Client: The target is a bacterial four helix bundle protein.

Its sequence is: MYKDIKERTFEFGVRVVKMSEQLPNSKAGKVLGNQVLRSGTSIGANVEEAVAAFSTEDYIFKMNTALKEARETHFWLRLIKASELLKPSRLEAIINEAEEIKKILGAIVSKVKASQKSKIRSKKDIG

The starting minibinder is: SRPTIPELIEELKAEMLEALATKGAEEVERVAARSFKRLIRAIEEKDEEDISPEQSERNLAAAGDFFQFLFEIVIELERRAERERRRQ

Consultant: The structures and binding outcomes here are all predictions, with no experimental measurements behind them.

Client: Does the E44F variant hold on to the target more tightly than the starting design?

Consultant: Seemingly not; its predicted grip loosens. E44, on the binder's second helix, only grazes the target's A28, and with phenylalanine there the binder has no reliable placement. A large hydrophobic ring may be ill suited to the rim of the interface. The starting design remains the baseline, meaning the best design so far, on which each variant is built.

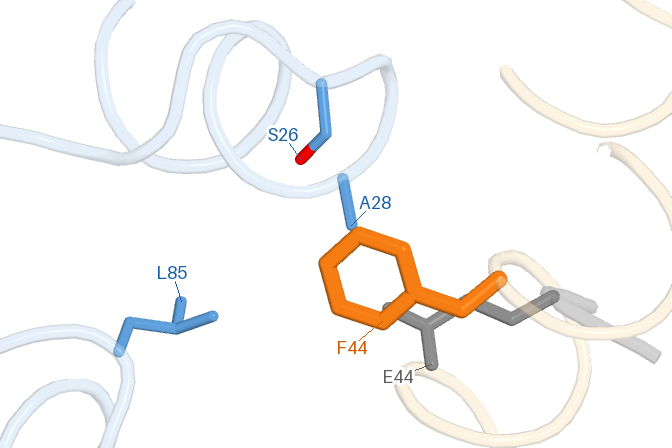
E44F near target S26, A28 and L85, with the old side chain gray, the new one orange and target residues blue. Dashes in these pictures mark polar contacts in a single prediction; the text goes by what most predictions agree on, which may be fewer bonds.

Client: Does D47L make this a better or a worse binder?

Consultant: A worse one, by prediction. D47, on the second helix, lies just within reach of the target's K27, and the leucine variant yields no convincing complex. Losing a negative charge near that lysine might matter, but so faint a contact is thin evidence.

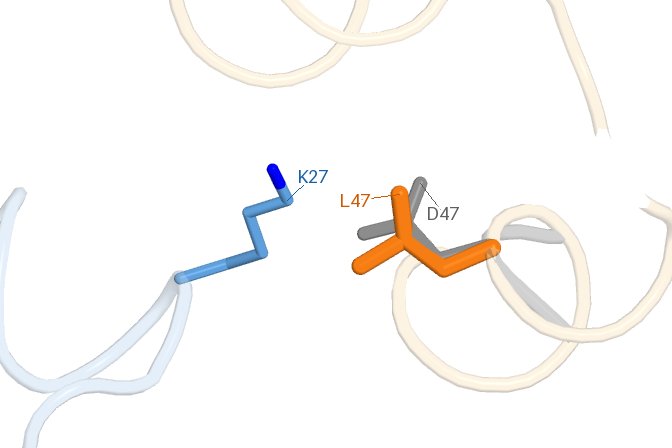
D47L beside target K27, with the variant laid onto the earlier design's pose.

Client: What happens to binding if we go with D47Q?

Consultant: Predicted binding gets weaker. Glutamine is polar, yet the binder's placement is again uncertain, so leucine's greasiness is unlikely to be the whole problem. Neither neutral side chain stands in for aspartate near the target's K27 on this baseline, and D47 stays.

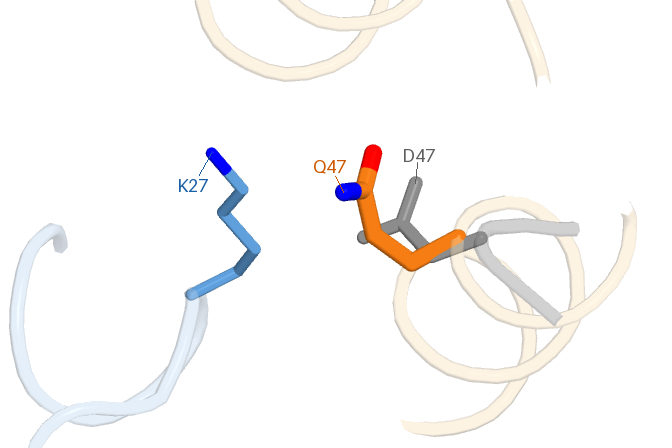
D47Q beside target K27.

Client: What happens to affinity when F36Y is introduced into the binder?

Consultant: Computed affinity falls. F36, on the second helix, rests against the target's L32, L79 and S83, whereas the tyrosine variant finds no dependable way to dock. Tyrosine adds only a hydroxyl, but this largely hydrophobic patch may have neither room for it nor a well placed hydrogen-bond partner.

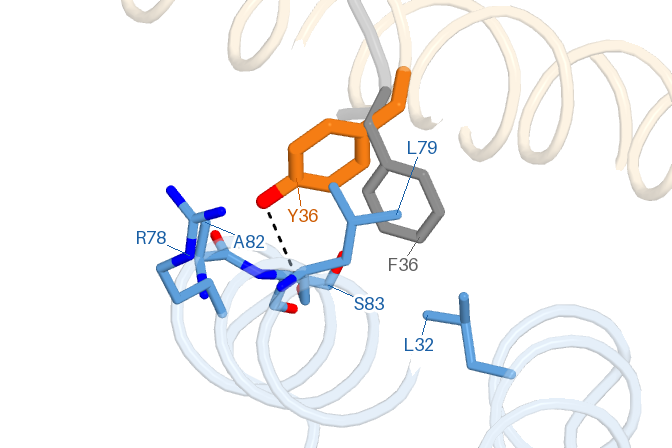
F36Y among target L32, R78, L79, A82 and S83.

Client: Does binding get worse or better with the F71H variant?

Consultant: Worse, the prediction suggests. F71, on the binder's third helix, lies against the target's R71, E72 and F75. Even charged residues have carbon stretches that a ring can cover. Histidine is smaller and more polar, so it probably suits that surface less well, and no clear bound arrangement emerges.

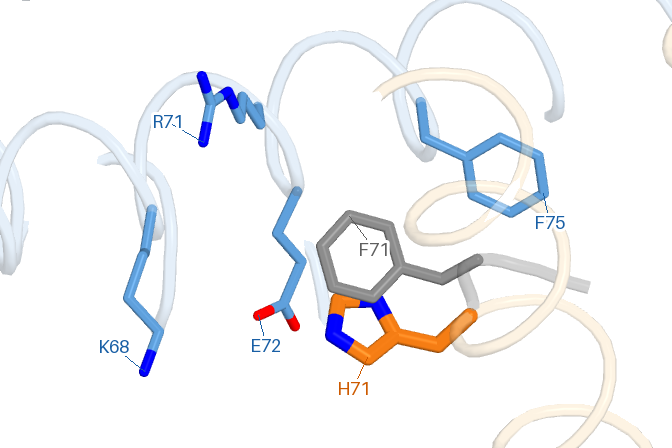
H71 replacing F71 (F71H) near target K68, R71, E72 and F75.

Client: Does the S56Y variant bind the target less well than the baseline?

Consultant: Yes, less well, as modelled. The small S56, on the third helix, just brushes the target's K27. Tyrosine could crowd that edge, though without a trustworthy structure for the variant this is only a guess.

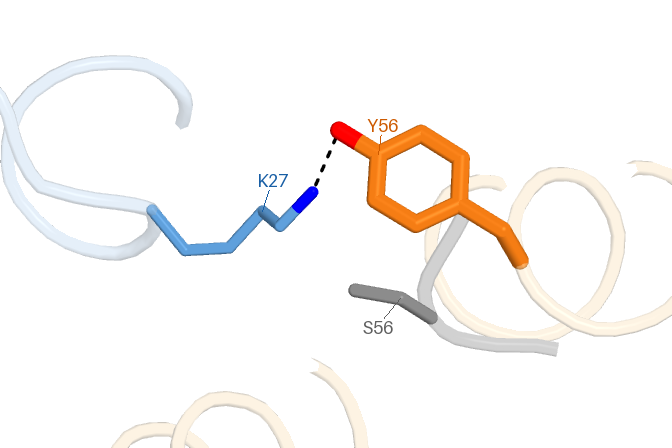
S56Y next to target K27.

Client: Does the E78W variant hold on to the target more tightly?

Consultant: Seemingly not; its predicted grip stays similar. E78, on the third helix, forms salt bridges with the target's R71 and K102. Tryptophan gives these up and leans on R71, while the binder's F71 picks up contact with the target's W76. The added packing may offset the lost charge pairing.

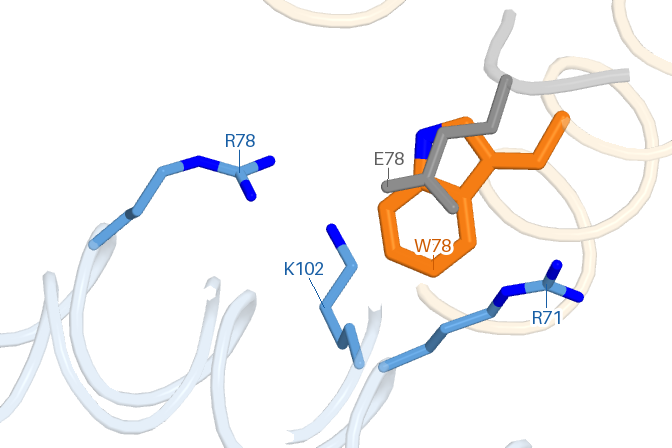
E78W with target R71, R78 and K102.

Client: Would you judge E78Y a better or a worse binder?

Consultant: Neither; it is predicted to stay comparable. Tyrosine lies against the target's R71 and hydrogen bonds to its K102, and the binder's F71 again reaches the target's W76. Since both aromatic replacements are tolerated, the glutamate's salt bridges appear replaceable. The baseline keeps E78.

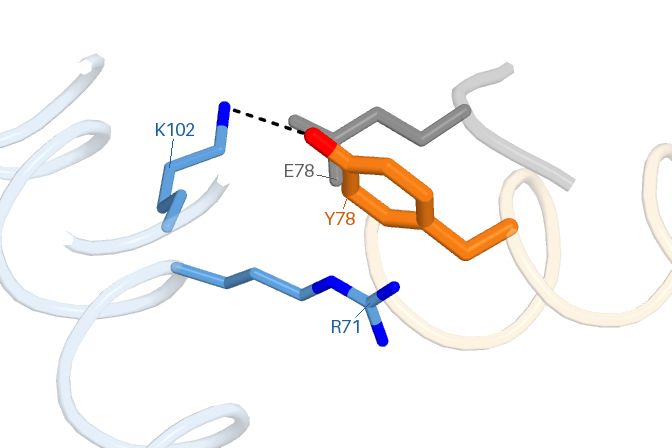
E78Y with target R71 and K102.

Client: What happens to binding if we go with F71N?

Consultant: It is expected to get weaker. Phenylalanine covers the target's R71, E72 and F75, but with asparagine the binder cannot be placed with confidence. Together with the histidine result, this suggests that the position needs a broad nonpolar face, which smaller polar side chains cannot supply.

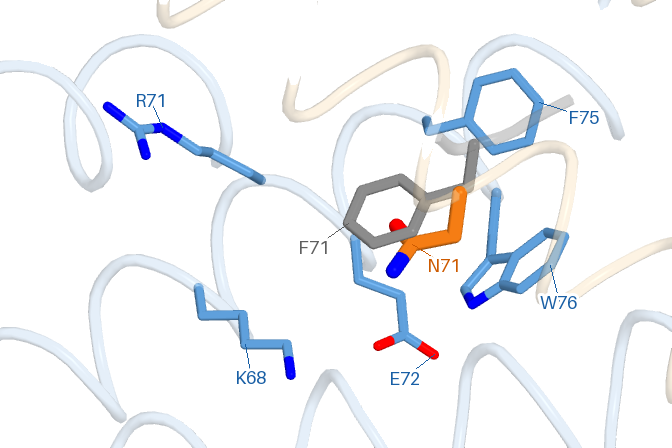
F71N near target K68, R71, E72, F75 and W76.

Client: What does introducing F36L do to affinity?

Consultant: Predicted affinity falls. Leucine is still hydrophobic, yet the ring's fit against the target's L32, L79 and S83 gives way to an ill-defined complex. With tyrosine also worse, I infer that this patch is selective about size and shape as well as polarity. The baseline is still the starting design.

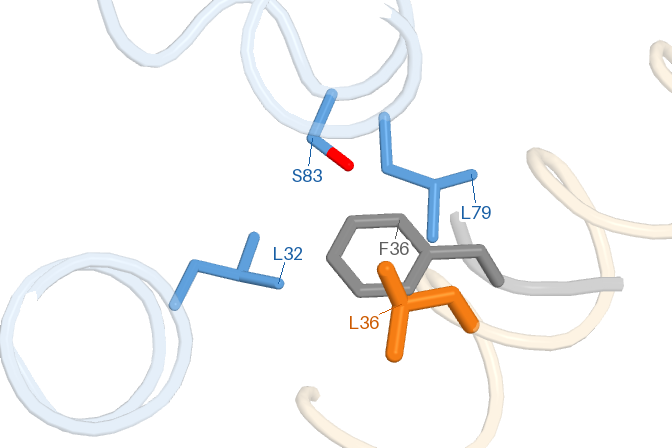
F36L among target L32, L79 and S83.

Client: Can you tell me whether binding gets worse or better with R79L?

Consultant: Better, according to the prediction. Position 79 is on the binder's third helix, and neither arginine nor leucine keeps in contact with the target, so the contacts do not explain the gain. One possibility is that removing a positive charge helps a helix that faces the target's R71 and K102. R79L is carried into the baseline.

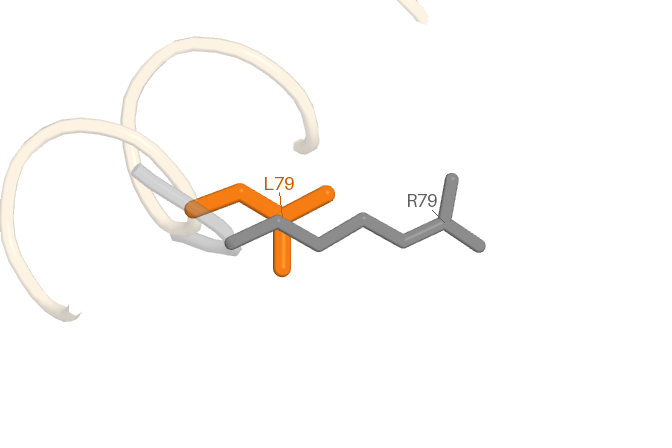
R79L, with no target residue close enough to be drawn.

Client: Does the E29Y variant bind less well than this new baseline?

Consultant: Yes, it is predicted to bind less well. E29, on the second helix, makes a salt bridge with the target's R78. Tyrosine still touches that arginine but cannot pair with its charge, which is the likely cost. A swap tolerated at binder position 78 therefore does not transfer here, and E29 stays.

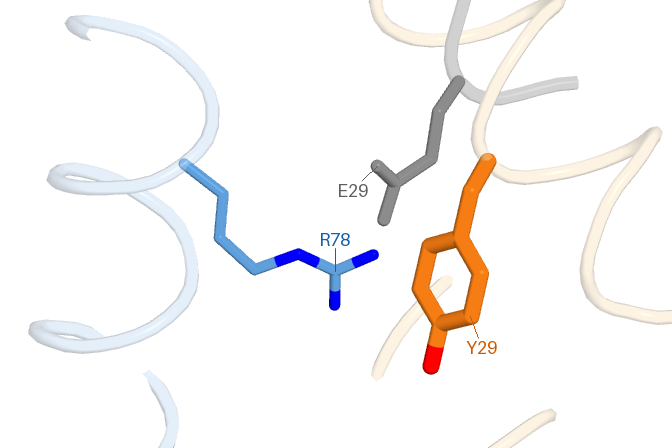
E29Y beside target R78.

Client: Does the I75D variant grip the target more tightly?

Consultant: Seemingly yes; the modelled grip tightens. I75, on the third helix, rests against the target's R71, and aspartate keeps that contact while adding a salt bridge. The neighbours change too: the binder's F71 meets the target's K68, and the binder's E72 forms a salt bridge with that lysine, while the binder's E78 loses its bridges to target R71 and K102. An acid plausibly suits this positive patch better than a hydrophobic side chain does. I75D joins R79L in the baseline.

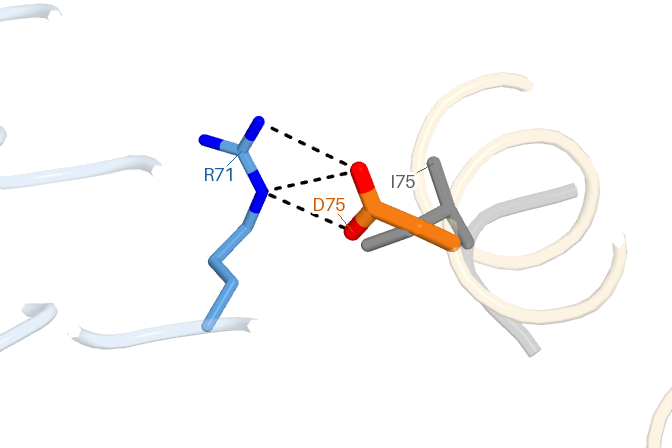
I75D beside target R71.

Client: Does A33D turn this into a better or a worse binder?

Consultant: A far worse one, by prediction. A33, on the second helix, only skims the target's L79 and A82, and so does aspartate, while the binder's F36 loses touch with the target's A28. That modest change hardly accounts for so large a drop. The likely penalty is a charge held beside nonpolar residues, partly deprived of water and without a partner. The baseline keeps alanine.

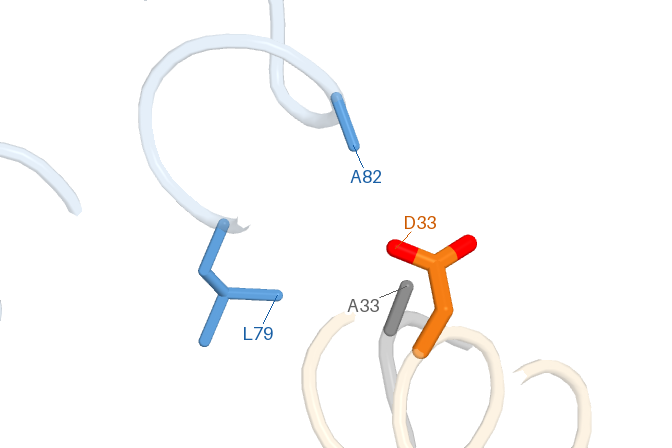
A33D facing target L79 and A82.

Client: And what happens to binding with F67A?

Consultant: Predicted binding improves greatly. F67, on the third helix, contacts the target's V31 and W76, and alanine retains only W76. Meanwhile the binder's F36 gains the target's V31, and its E78 recovers the salt bridge to target K102, although its F71 parts from target K68. My reading is that the ring is too bulky here, and removing it lets the helices settle together. F67A enters the baseline alongside I75D and R79L.

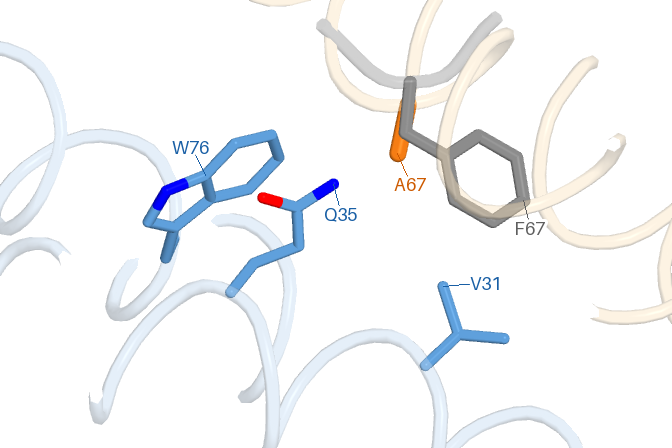
F67A with target V31, Q35 and W76.

Client: What happens to affinity when A63V is introduced?

Consultant: Computed affinity holds steady. A63, on the third helix, scarcely reaches the target's V31, while valine makes fuller contact. There seems to be room for the larger side chain, but more contact does not automatically bring a benefit. The baseline is unchanged.

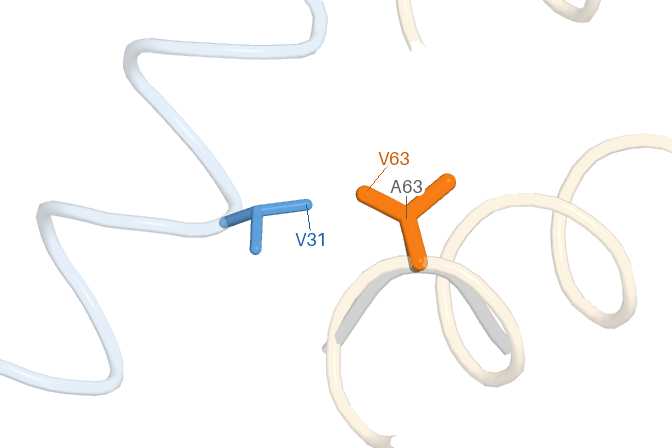
A63V beside target V31.

Client: Is binding worse or better with the I40T variant?

Consultant: Most likely neither, going by the prediction. I40, on the second helix, sits against the target's K27 and A28 in this baseline, and threonine does the same. Elsewhere, binder K37 gains contact with target S83, binder E44 hydrogen bonds to the backbone of target K27, and binder Q68 hydrogen bonds to target Q35. Threonine branches as isoleucine does, which may preserve the fit. With no clear gain, I40 stays.

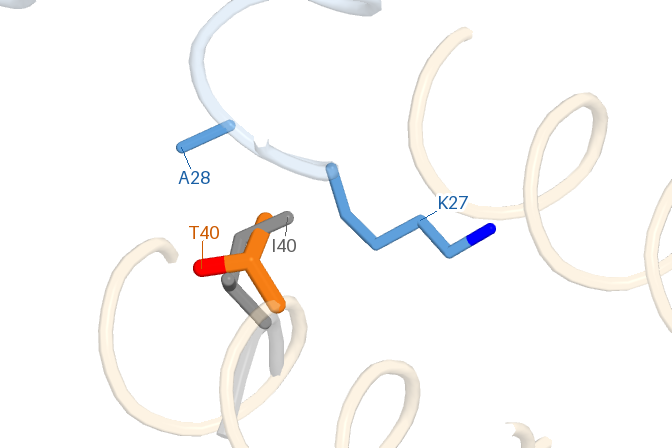
I40T against target K27 and A28.

Client: Does the D47R variant bind less well than the baseline?

Consultant: No, about as well, as modelled. In this baseline D47 forms a salt bridge with the target's K27. Arginine makes no lasting target contact, and the binder's L60 loses the target's V31. The bridge thus looks dispensable, so a strict need for negative charge cannot explain D47L and D47Q. Those edits are made on the starting design, and the improved interface may simply be more forgiving. D47R is not carried forward.

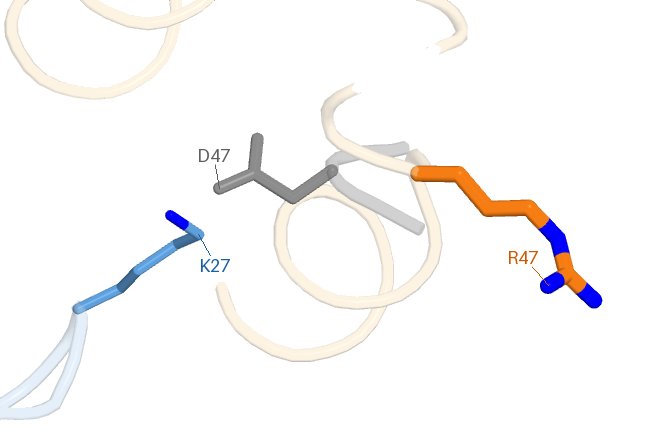
D47R near target K27.

Client: Which design comes out best overall?

Consultant: The one carrying F67A, I75D and R79L. It is predicted to bind far better than the starting design, and its interface is modelled with confidence.

Its sequence is: SRPTIPELIEELKAEMLEALATKGAEEVERVAARSFKRLIRAIEEKDEEDISPEQSERNLAAAGDFAQFLFEIVDELELRAERERRRQ

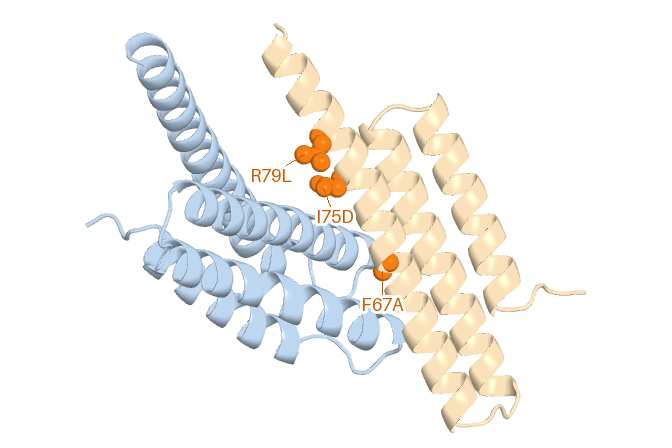
The whole final complex, with the target pale blue, the binder pale orange and the side chains changed by F67A, I75D and R79L as orange spheres.

Client: So what does this target want from a binder?

Consultant: The predictions favor a closely fitted hydrophobic centre, built from the binder's second and third helices. Phenylalanine at 36 covers the target's A28, V31, L32 and L79, and phenylalanine at 71 covers the target's R71, E72, F75 and W76. The binder's L70 and V74 also lie against target F75, though no variant tests them. At binder position 67, facing target W76, alanine does far better than a bulky ring.

Around that centre, they favor acids facing the target's positive residues, especially binder E29 with target R78 and binder D75 with target R71. The binder's E72, E78 and D47 pair with target K68, K102 and K27 respectively, but not every bridge is essential: position 78 accepts aromatics in the starting design, and 47 accepts arginine in the final one. Binder positions 40 and 63 tolerate threonine and valine respectively, and leucine is preferred to arginine at 79, despite making no steady contact.

On the binder, the predictions argue against tyrosine or leucine at 36, smaller polar residues at 71, and trading the acid at 29 for tyrosine. In the starting design they also disfavor aromatics at 44 and 56, and leucine or glutamine at 47. Above all, they favor keeping alanine at 33 and avoiding an acid there, beside the target's nonpolar L79 and A82.